Student: A proline in a target loop stands out at this site, with aromatic side chains from the binder gathered around it. The target is a bacterial PIN domain-containing protein, and the binder is a nanobody.

The target sequence is MDLLLDTHVVLWWDSDADQLGSATRAVIADPQNHIYVSAASIWEIAIKSAKGKLRFKGMPSAAIERNGFLPLPITPAHAEIAGLLEWPHLDPFDRMLVAQARTDNMILVHADSMIQTYKGVPQLWAR

The starting nanobody is QVQLQESGGGLVQPGGSLRLSCAASGFTFGDYNMYWVRQAPGEGREWVSVIHPDEGETYYADSVKGRFTIARDNVKNTLYLLMDSLKSDDTAVYYCAAAAWDWDGFDYFIHWGQGTQVTVSS

Predicted complex (target, then binder):
């Protein structure tokens, strides 16, 4: 399976946080699954860290490599879809993740009640 | 501290009507996008409707268009959902949610209420 991790899931995995549920942890750890981290999540971590809203040690992109995850770049097609989603949620990082998951046929792994309201992508609850 | 408190849920027969209210405090209500979101038993959450602060623009999910009406009273800091022609498929916990950008325009914060049960049953 191709899994796209929400930003909080990346942070929980990288810090071995208890918020990440045991079933979801097993799915992410399964070597048959390909685990992707969006450039949007890297941007969100970096900008929130720079503003003092999030503590992250070192470069956010390093978490991709040290955890054996795959980077997912943002394309112009991703950006168009994210801007035009028929979905009232305005968070640009969440909209990008949904757009990428839909475009690239990935399962979105998250624990965000607003993302649950988007019905156009397969989802895995992370807690 | 932000508080959202829903009320007005209950048991109603098919074809009936209800009015939900959400009393808000702890933030500048007029600056927030206000949402109704519902969760049916055994299902994920479904957005129902949103009303924007500045232009009063309203949006509805296809499943409720023409039957539900969202409204806000920025003087009383209260959000409403007028639900008409209720169907069994409308049975759910209904949540009020408030969302706005942080001061720097990069963080989009969402606050959730505790929900009110609506049951449509004969």
């Amino acid at each position: 399976m191709d899994l796209l991790l929400d930003t909080h899931v990346v942070l929980w995995w990288d810090s071995d946080a208890d918020q990440l549920g045991s079933a979801t942890r097993a799915v992410i750890a399964d070597p048959q699954n390909h685990i992707y981290v969006s450039a949007a999540s890297i941007w969100e971590i970096a900008i929130k860290s720079a503003k003092g809203k999030l503590r992250f040690k070192g470069m956010p992109s390093a978490a991709i490599e040290r955890n054996g995850f795959l980077p997912l770049p943002i394309t112009p097609a991703h950006a168009e879809i994210a801007g035009l989603l028929e979905w009232p949620h305005l968070d640009p990082f969440d909209r990008m993740l949904v757009a990428q998951a839909r475009t690239d046929n990935m399962i979105l792994v998250h624990a965000d009640s607003m993302i649950q309201t988007y019905k156009g992508v397969p989802q895995l609850w992370a807690r | 501290q932000v508080q959202l408190q829903e009320s007005g849920g209950g048991l109603v027969q098919p074809g009936g009507s209800l009015r939900l209210s959400c009393a808000a405090s702890g933030f500048t209500f007029g600056d927030y996008n206000m949402y109704w979101v519902r969760q049916a038993p055994g299902e994920g959450r479904e957005w129902v409707s949103v009303i924007h602060p500045d232009e009063g623009e309203t949006y509805y999910a296809d499943s409720v268009k023409g039957r539900f009406t969202i409204a806000r009273d920025n003087v009383k800091n209260t959000l409403y959902l007028l639900m008409d022609s209720l169907k069994s498929d409308d049975t759910a916990v209904y949540y009020c949610a408030a969302a706005a950008w942080d001061w720097d325009g990069f963080d989009y914060f969402i606050h959730w209420g505790q929900g009110t049960q609506v049951t449509v049953s004969s």

Tutor: That is target P88, which meets binder Y35, W47 and V50, numbering sequentially along each chain. The binder's CDR3 loop covers the neighbouring target stretch from H89 to P92 and reaches lysines K48, K51 and K53, while its framework lies against target S113, M114 and T117. Every structure and outcome here comes from computational prediction of the interface, not from measurement.

Student: What does D31K in CDR1 do to the starting design?

Tutor: It makes a poorer predicted binder. D31 has no stable target contact, yet the lysine variant cannot be placed reliably. The charge reversal may matter, but the contacts don't explain it.

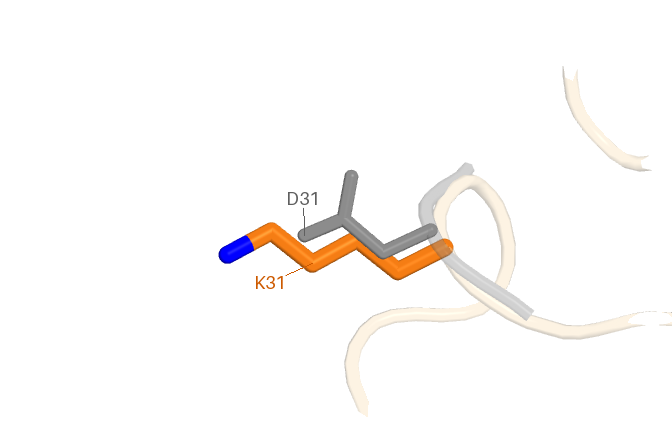
Binder swap D31K, with the old side chain gray and the new one orange; target residues, blue in these close-ups, are too distant to appear. The close-ups each come from a single predicted structure, whose polar contacts are dashed; the discussion ignores those that don't recur across predictions.

Student: And F106G, in CDR3?

Tutor: That is also a poorer predicted binder. F106 rests against target I47 and K51, and with glycine the binding pose becomes uncertain. The ring probably supplies useful nonpolar cover for that helix.

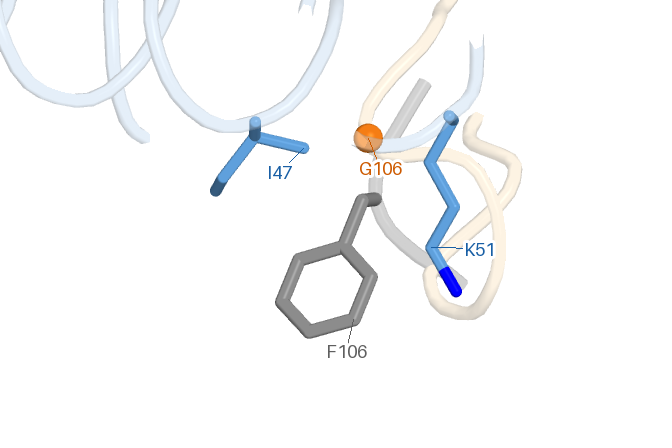
F106G beside target I47 and K51.

Student: How about I110N, further along CDR3?

Tutor: Predicted binding is poorer. I110 lies against target H89 and M114, whereas the asparagine variant has no dependable pose, so the cause is hard to pin down.

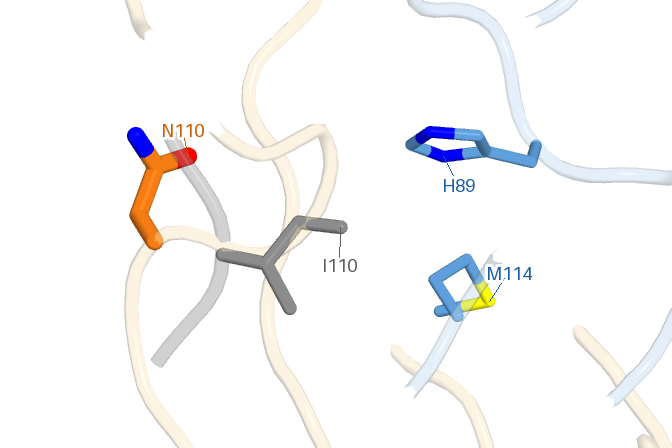
I110N laid onto the earlier pose, with target H89 and M114.

Student: The next step combines V50D in CDR2 with W101M and D104Q in CDR3.

Tutor: It gives a poorer predicted binder, with no trustworthy placement. Originally V50 touches target P88, W101 touches P92, and D104 forms a salt bridge with K53. Charge beside the proline, a missing ring or a lost ion pair could each be responsible.

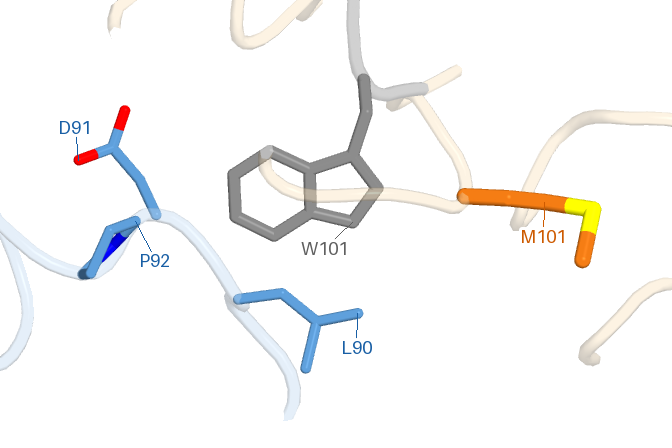
W101M superimposed on the earlier pose, near target L90, D91 and P92.

Student: What about W101I, D107Q and Y108S together?

Tutor: Again a poorer predicted binder, and its pose is unresolved. The swaps remove the tryptophan on target P92, the charge pairing with K48 and K53, and the ring along H89, L90 and D91. Their effects can't be separated.

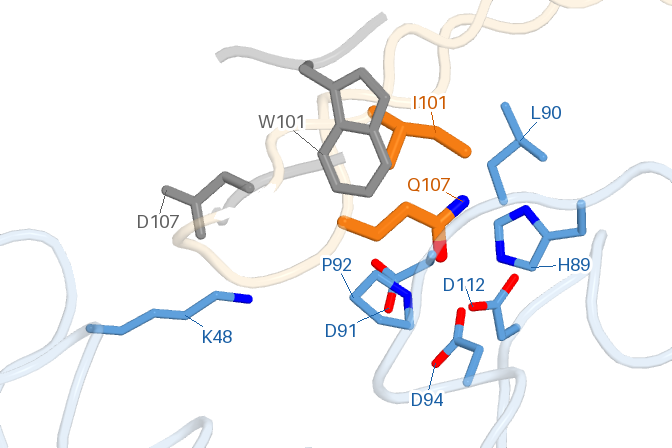
D107Q and W101I on the earlier pose, with target residues including K48, H89 and P92.

Student: What happens with A100R in CDR3?

Tutor: It is a far better predicted binder and becomes the incumbent, the design that later swaps build on. Alanine has no steady contact, and arginine only grazes target L90. Elsewhere, binder R45 shifts from target S113 to T117, W47 shifts from T117 to W87, E46 gains K119, and Y108 loses L90. Arginine may change how the nanobody sits, since its own contact hardly explains the gain.

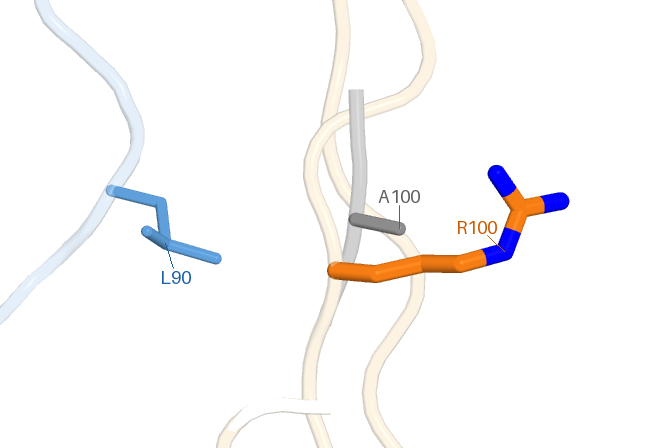
A100R next to target L90.

Student: How does F106G fare on this incumbent?

Tutor: It is a poorer predicted binder. Phenylalanine here covers target I47, K51 and F93, while glycine merely brushes K48. Binder W101 picks up F93 and W103 picks up P92, apparently without making up the loss.

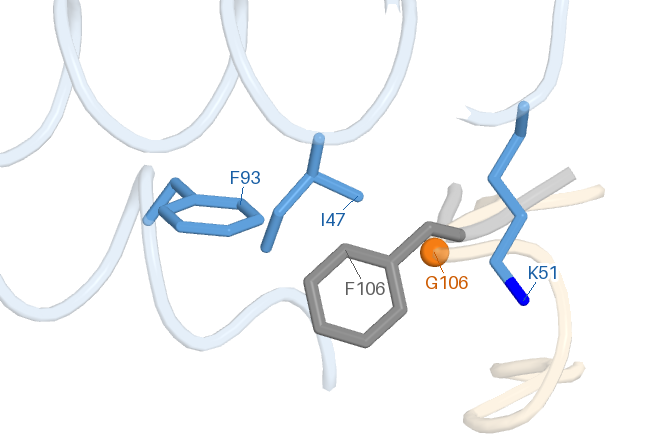
F106G with target I47, K51 and F93.

Student: Then N33T in CDR1, with G105D and I110S in CDR3?

Tutor: This better predicted binder takes over as incumbent. Position 33 still only skims target L90, and S110 gives up isoleucine's contact with M114, but D105 settles against K53, which glycine scarcely reaches. Binder D107 also gains a salt bridge to K53, and D104 a backbone hydrogen bond to K51. An acid plausibly suits these lysines, though no single swap can take the credit.

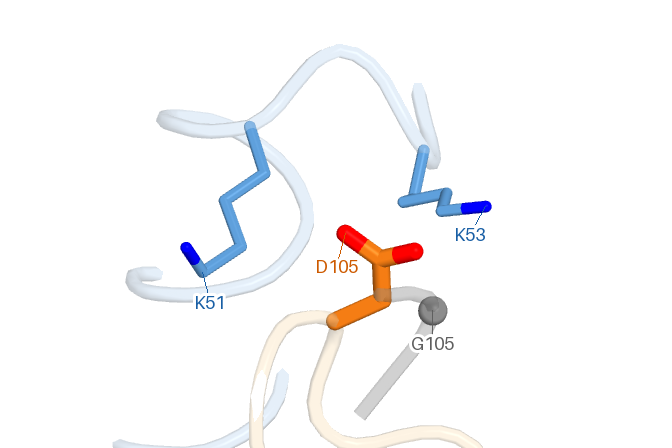
G105D beside target K51 and K53.

Student: What do V50M, W101F and F106Y do?

Tutor: Together they make a poorer predicted binder. M50 keeps target P88, and Y106 keeps phenylalanine's partners while adding a backbone hydrogen bond to K48. However, W101 spans target L90 through F93, and F101 reaches only D91 and P92. That reduced coverage may be the cost, along with the lost bridge from binder D107 to K53.

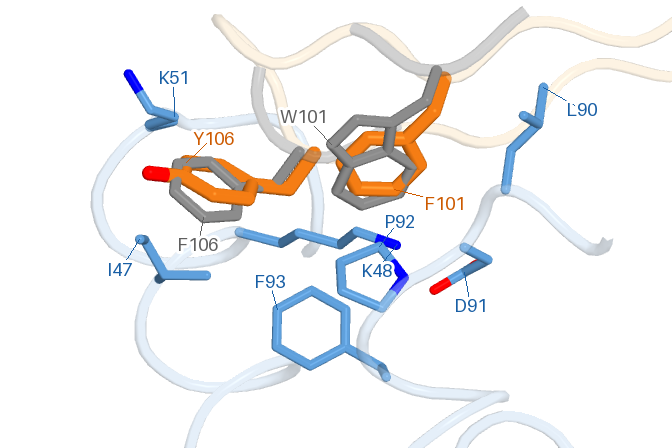
F106Y and W101F among target I47, K48, K51 and L90 through F93.

Student: And R100K with W101F and F106G?

Tutor: The result is a poorer predicted binder. Lysine grazes target L90 as arginine does, F101 lets go of L90, and G106 retains only faint contact with K48 and F93. Less aromatic packing is a likely cause.

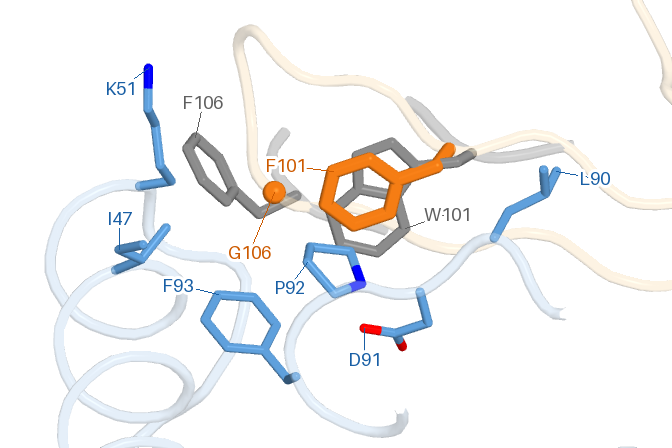
W101F and F106G near target I47, K51 and L90 through F93.

Student: What if the incumbent receives only F106G?

Tutor: Then it is a far poorer predicted binder. Packing against target I47, K51 and F93 dwindles to a light touch on F93. Binder R45 gains a hydrogen bond to S113 and W47 gains T117, but these framework contacts seem no substitute for the ring.

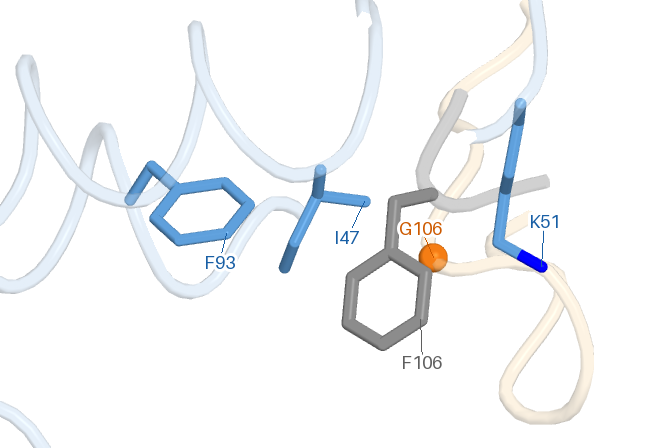
F106G facing target I47, K51 and F93.

Student: How does H52Y in CDR2 turn out?

Tutor: It yields a far poorer predicted binder. Histidine hardly reaches target L90, whereas tyrosine presses against it and hydrogen-bonds to the P88 backbone. Those contacts don't explain the drop, and they show that added contacts need not improve a prediction.

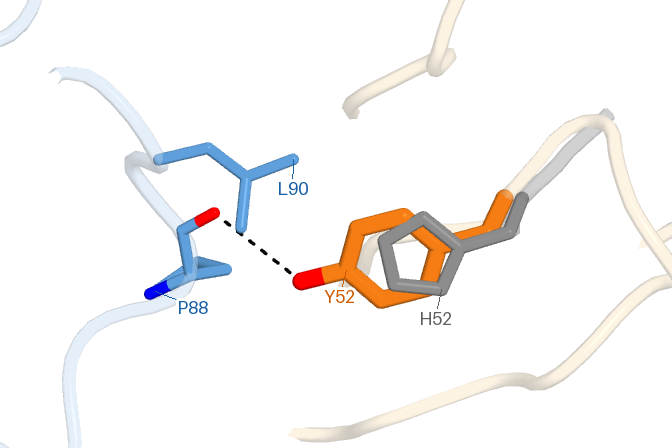
H52Y beside target P88 and L90.

Student: What about D104S, F106V and Y108F?

Tutor: That step gives a poorer predicted binder. S104 preserves the backbone bond to target K51, and V106 has the same neighbours as phenylalanine. F108 adds M114 but, lacking a hydroxyl, loses the hydrogen bond to H89. That bond, the charge at 104 or the bulk at 106 could matter.

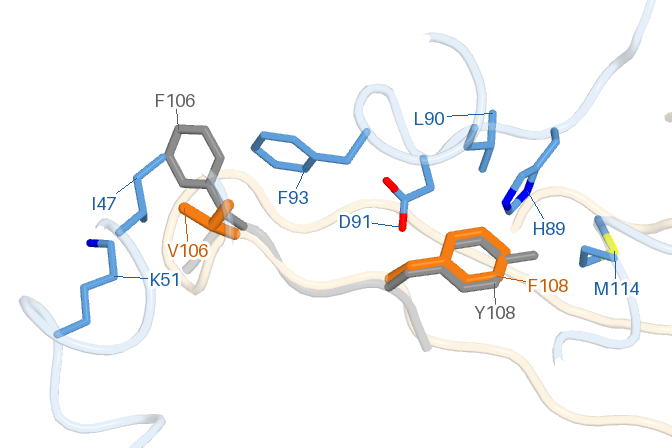
Y108F and F106V with target residues including I47, H89, F93 and M114.

Student: Suppose Y35R in CDR1 comes with D104I and F106Y.

Tutor: The combination is a far poorer predicted binder, with no reliable placement. In the incumbent, Y35 lies against target P88 and M114 and hydrogen-bonds to the P88 backbone, while D104 and F106 engage the K51 helix. A flexible, charged arginine may fit badly beside proline and methionine, but this step doesn't isolate it.

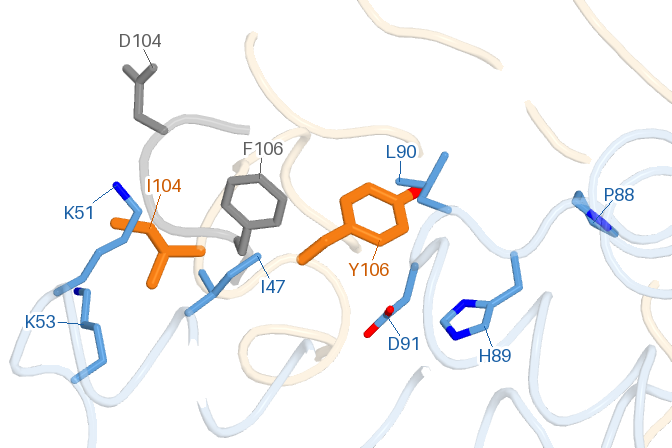
F106Y and D104I overlaid on the earlier pose, near target residues including I47, K51 and K53.

Student: And W103M alone, in CDR3?

Tutor: Predicted binding is far poorer. Tryptophan sits against target P92, and methionine finds no lasting contact. Binder D107 also loses its salt bridge to K53. Aromatic faces pair well with proline rings, and this one may help hold the loop in shape too.

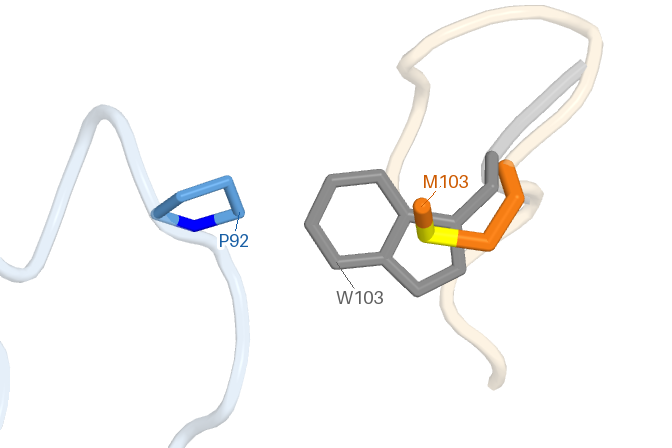
W103M next to target P92.

Student: What does F109T in CDR3 do?

Tutor: It produces a better predicted binder, the new incumbent. Neither side chain makes steady contact with the target, so the contacts offer no explanation. An effect on loop conformation is possible.

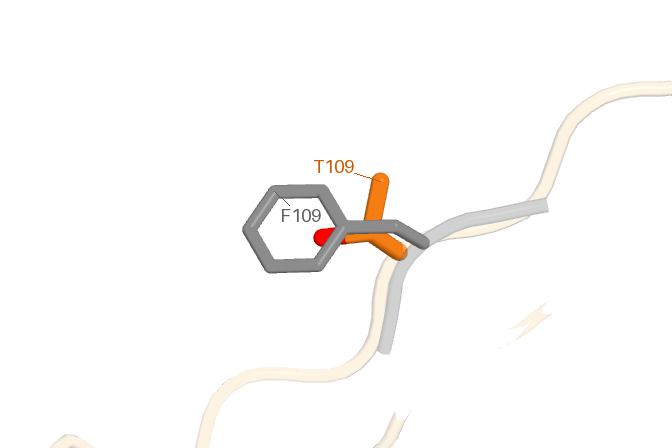
F109T, with no target residue near enough to draw.

Student: How about W101L, W103Y and D105E?

Tutor: They make a poorer predicted binder. L101 keeps only P92 from the target stretch that tryptophan covers, Y103 loses P92, and E105 just brushes K51 and K53 where aspartate rests on K53. Each swap keeps its broad chemical class, which suggests that size and shape matter here.

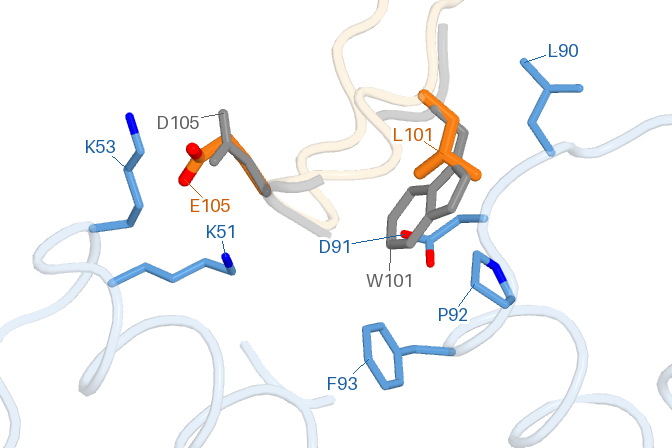
W101L and D105E with target K51, K53 and L90 through F93.

Student: Which design comes out best overall?

Tutor: The one carrying N33T, A100R, G105D, F109T and I110S. It is a far better predicted binder than the start, and its interface is confidently modelled.

Its sequence is QVQLQESGGGLVQPGGSLRLSCAASGFTFGDYTMYWVRQAPGEGREWVSVIHPDEGETYYADSVKGRFTIARDNVKNTLYLLMDSLKSDDTAVYYCAAARWDWDDFDYTSHWGQGTQVTVSS

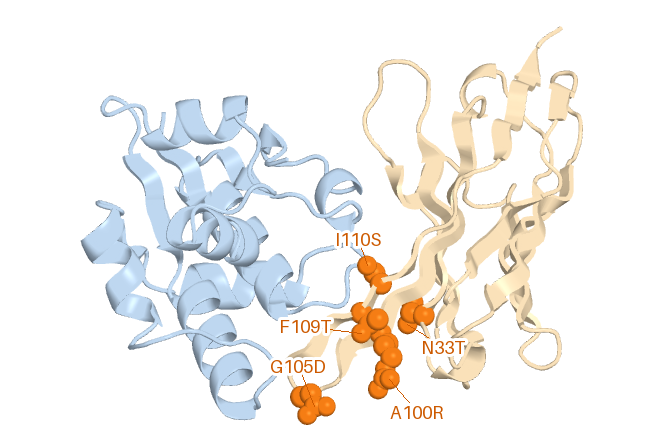
The whole final complex, with the target pale blue, the binder pale orange and side chains that differ from the start as orange spheres.

Student: So what does this target want from a binder?

Tutor: The predictions favor aromatic cover over its prolines and their neighbours. Binder Y35, W47 and V50 surround target P88, W101 spans L90 through F93, W103 rests on P92, F106 meets I47 and F93, and Y108 hydrogen-bonds to H89. Single swaps support the rings at 103 and 106, while the evidence at 35, 101 and 108 comes from combinations. Framework residues V37, R45 and W112 cover the target region from S113 to K119, though no swap tests them.

Near target K51 and K53, the predictions favor an acidic loop with aspartates at binder 104 and 105, again judging from combined swaps. They also favor arginine at 100 and threonine at 109, despite little or no direct contact. They disfavor glycine at 106, methionine at 103, tyrosine at 52 and, in the starting design, lysine at 31 or asparagine at 110.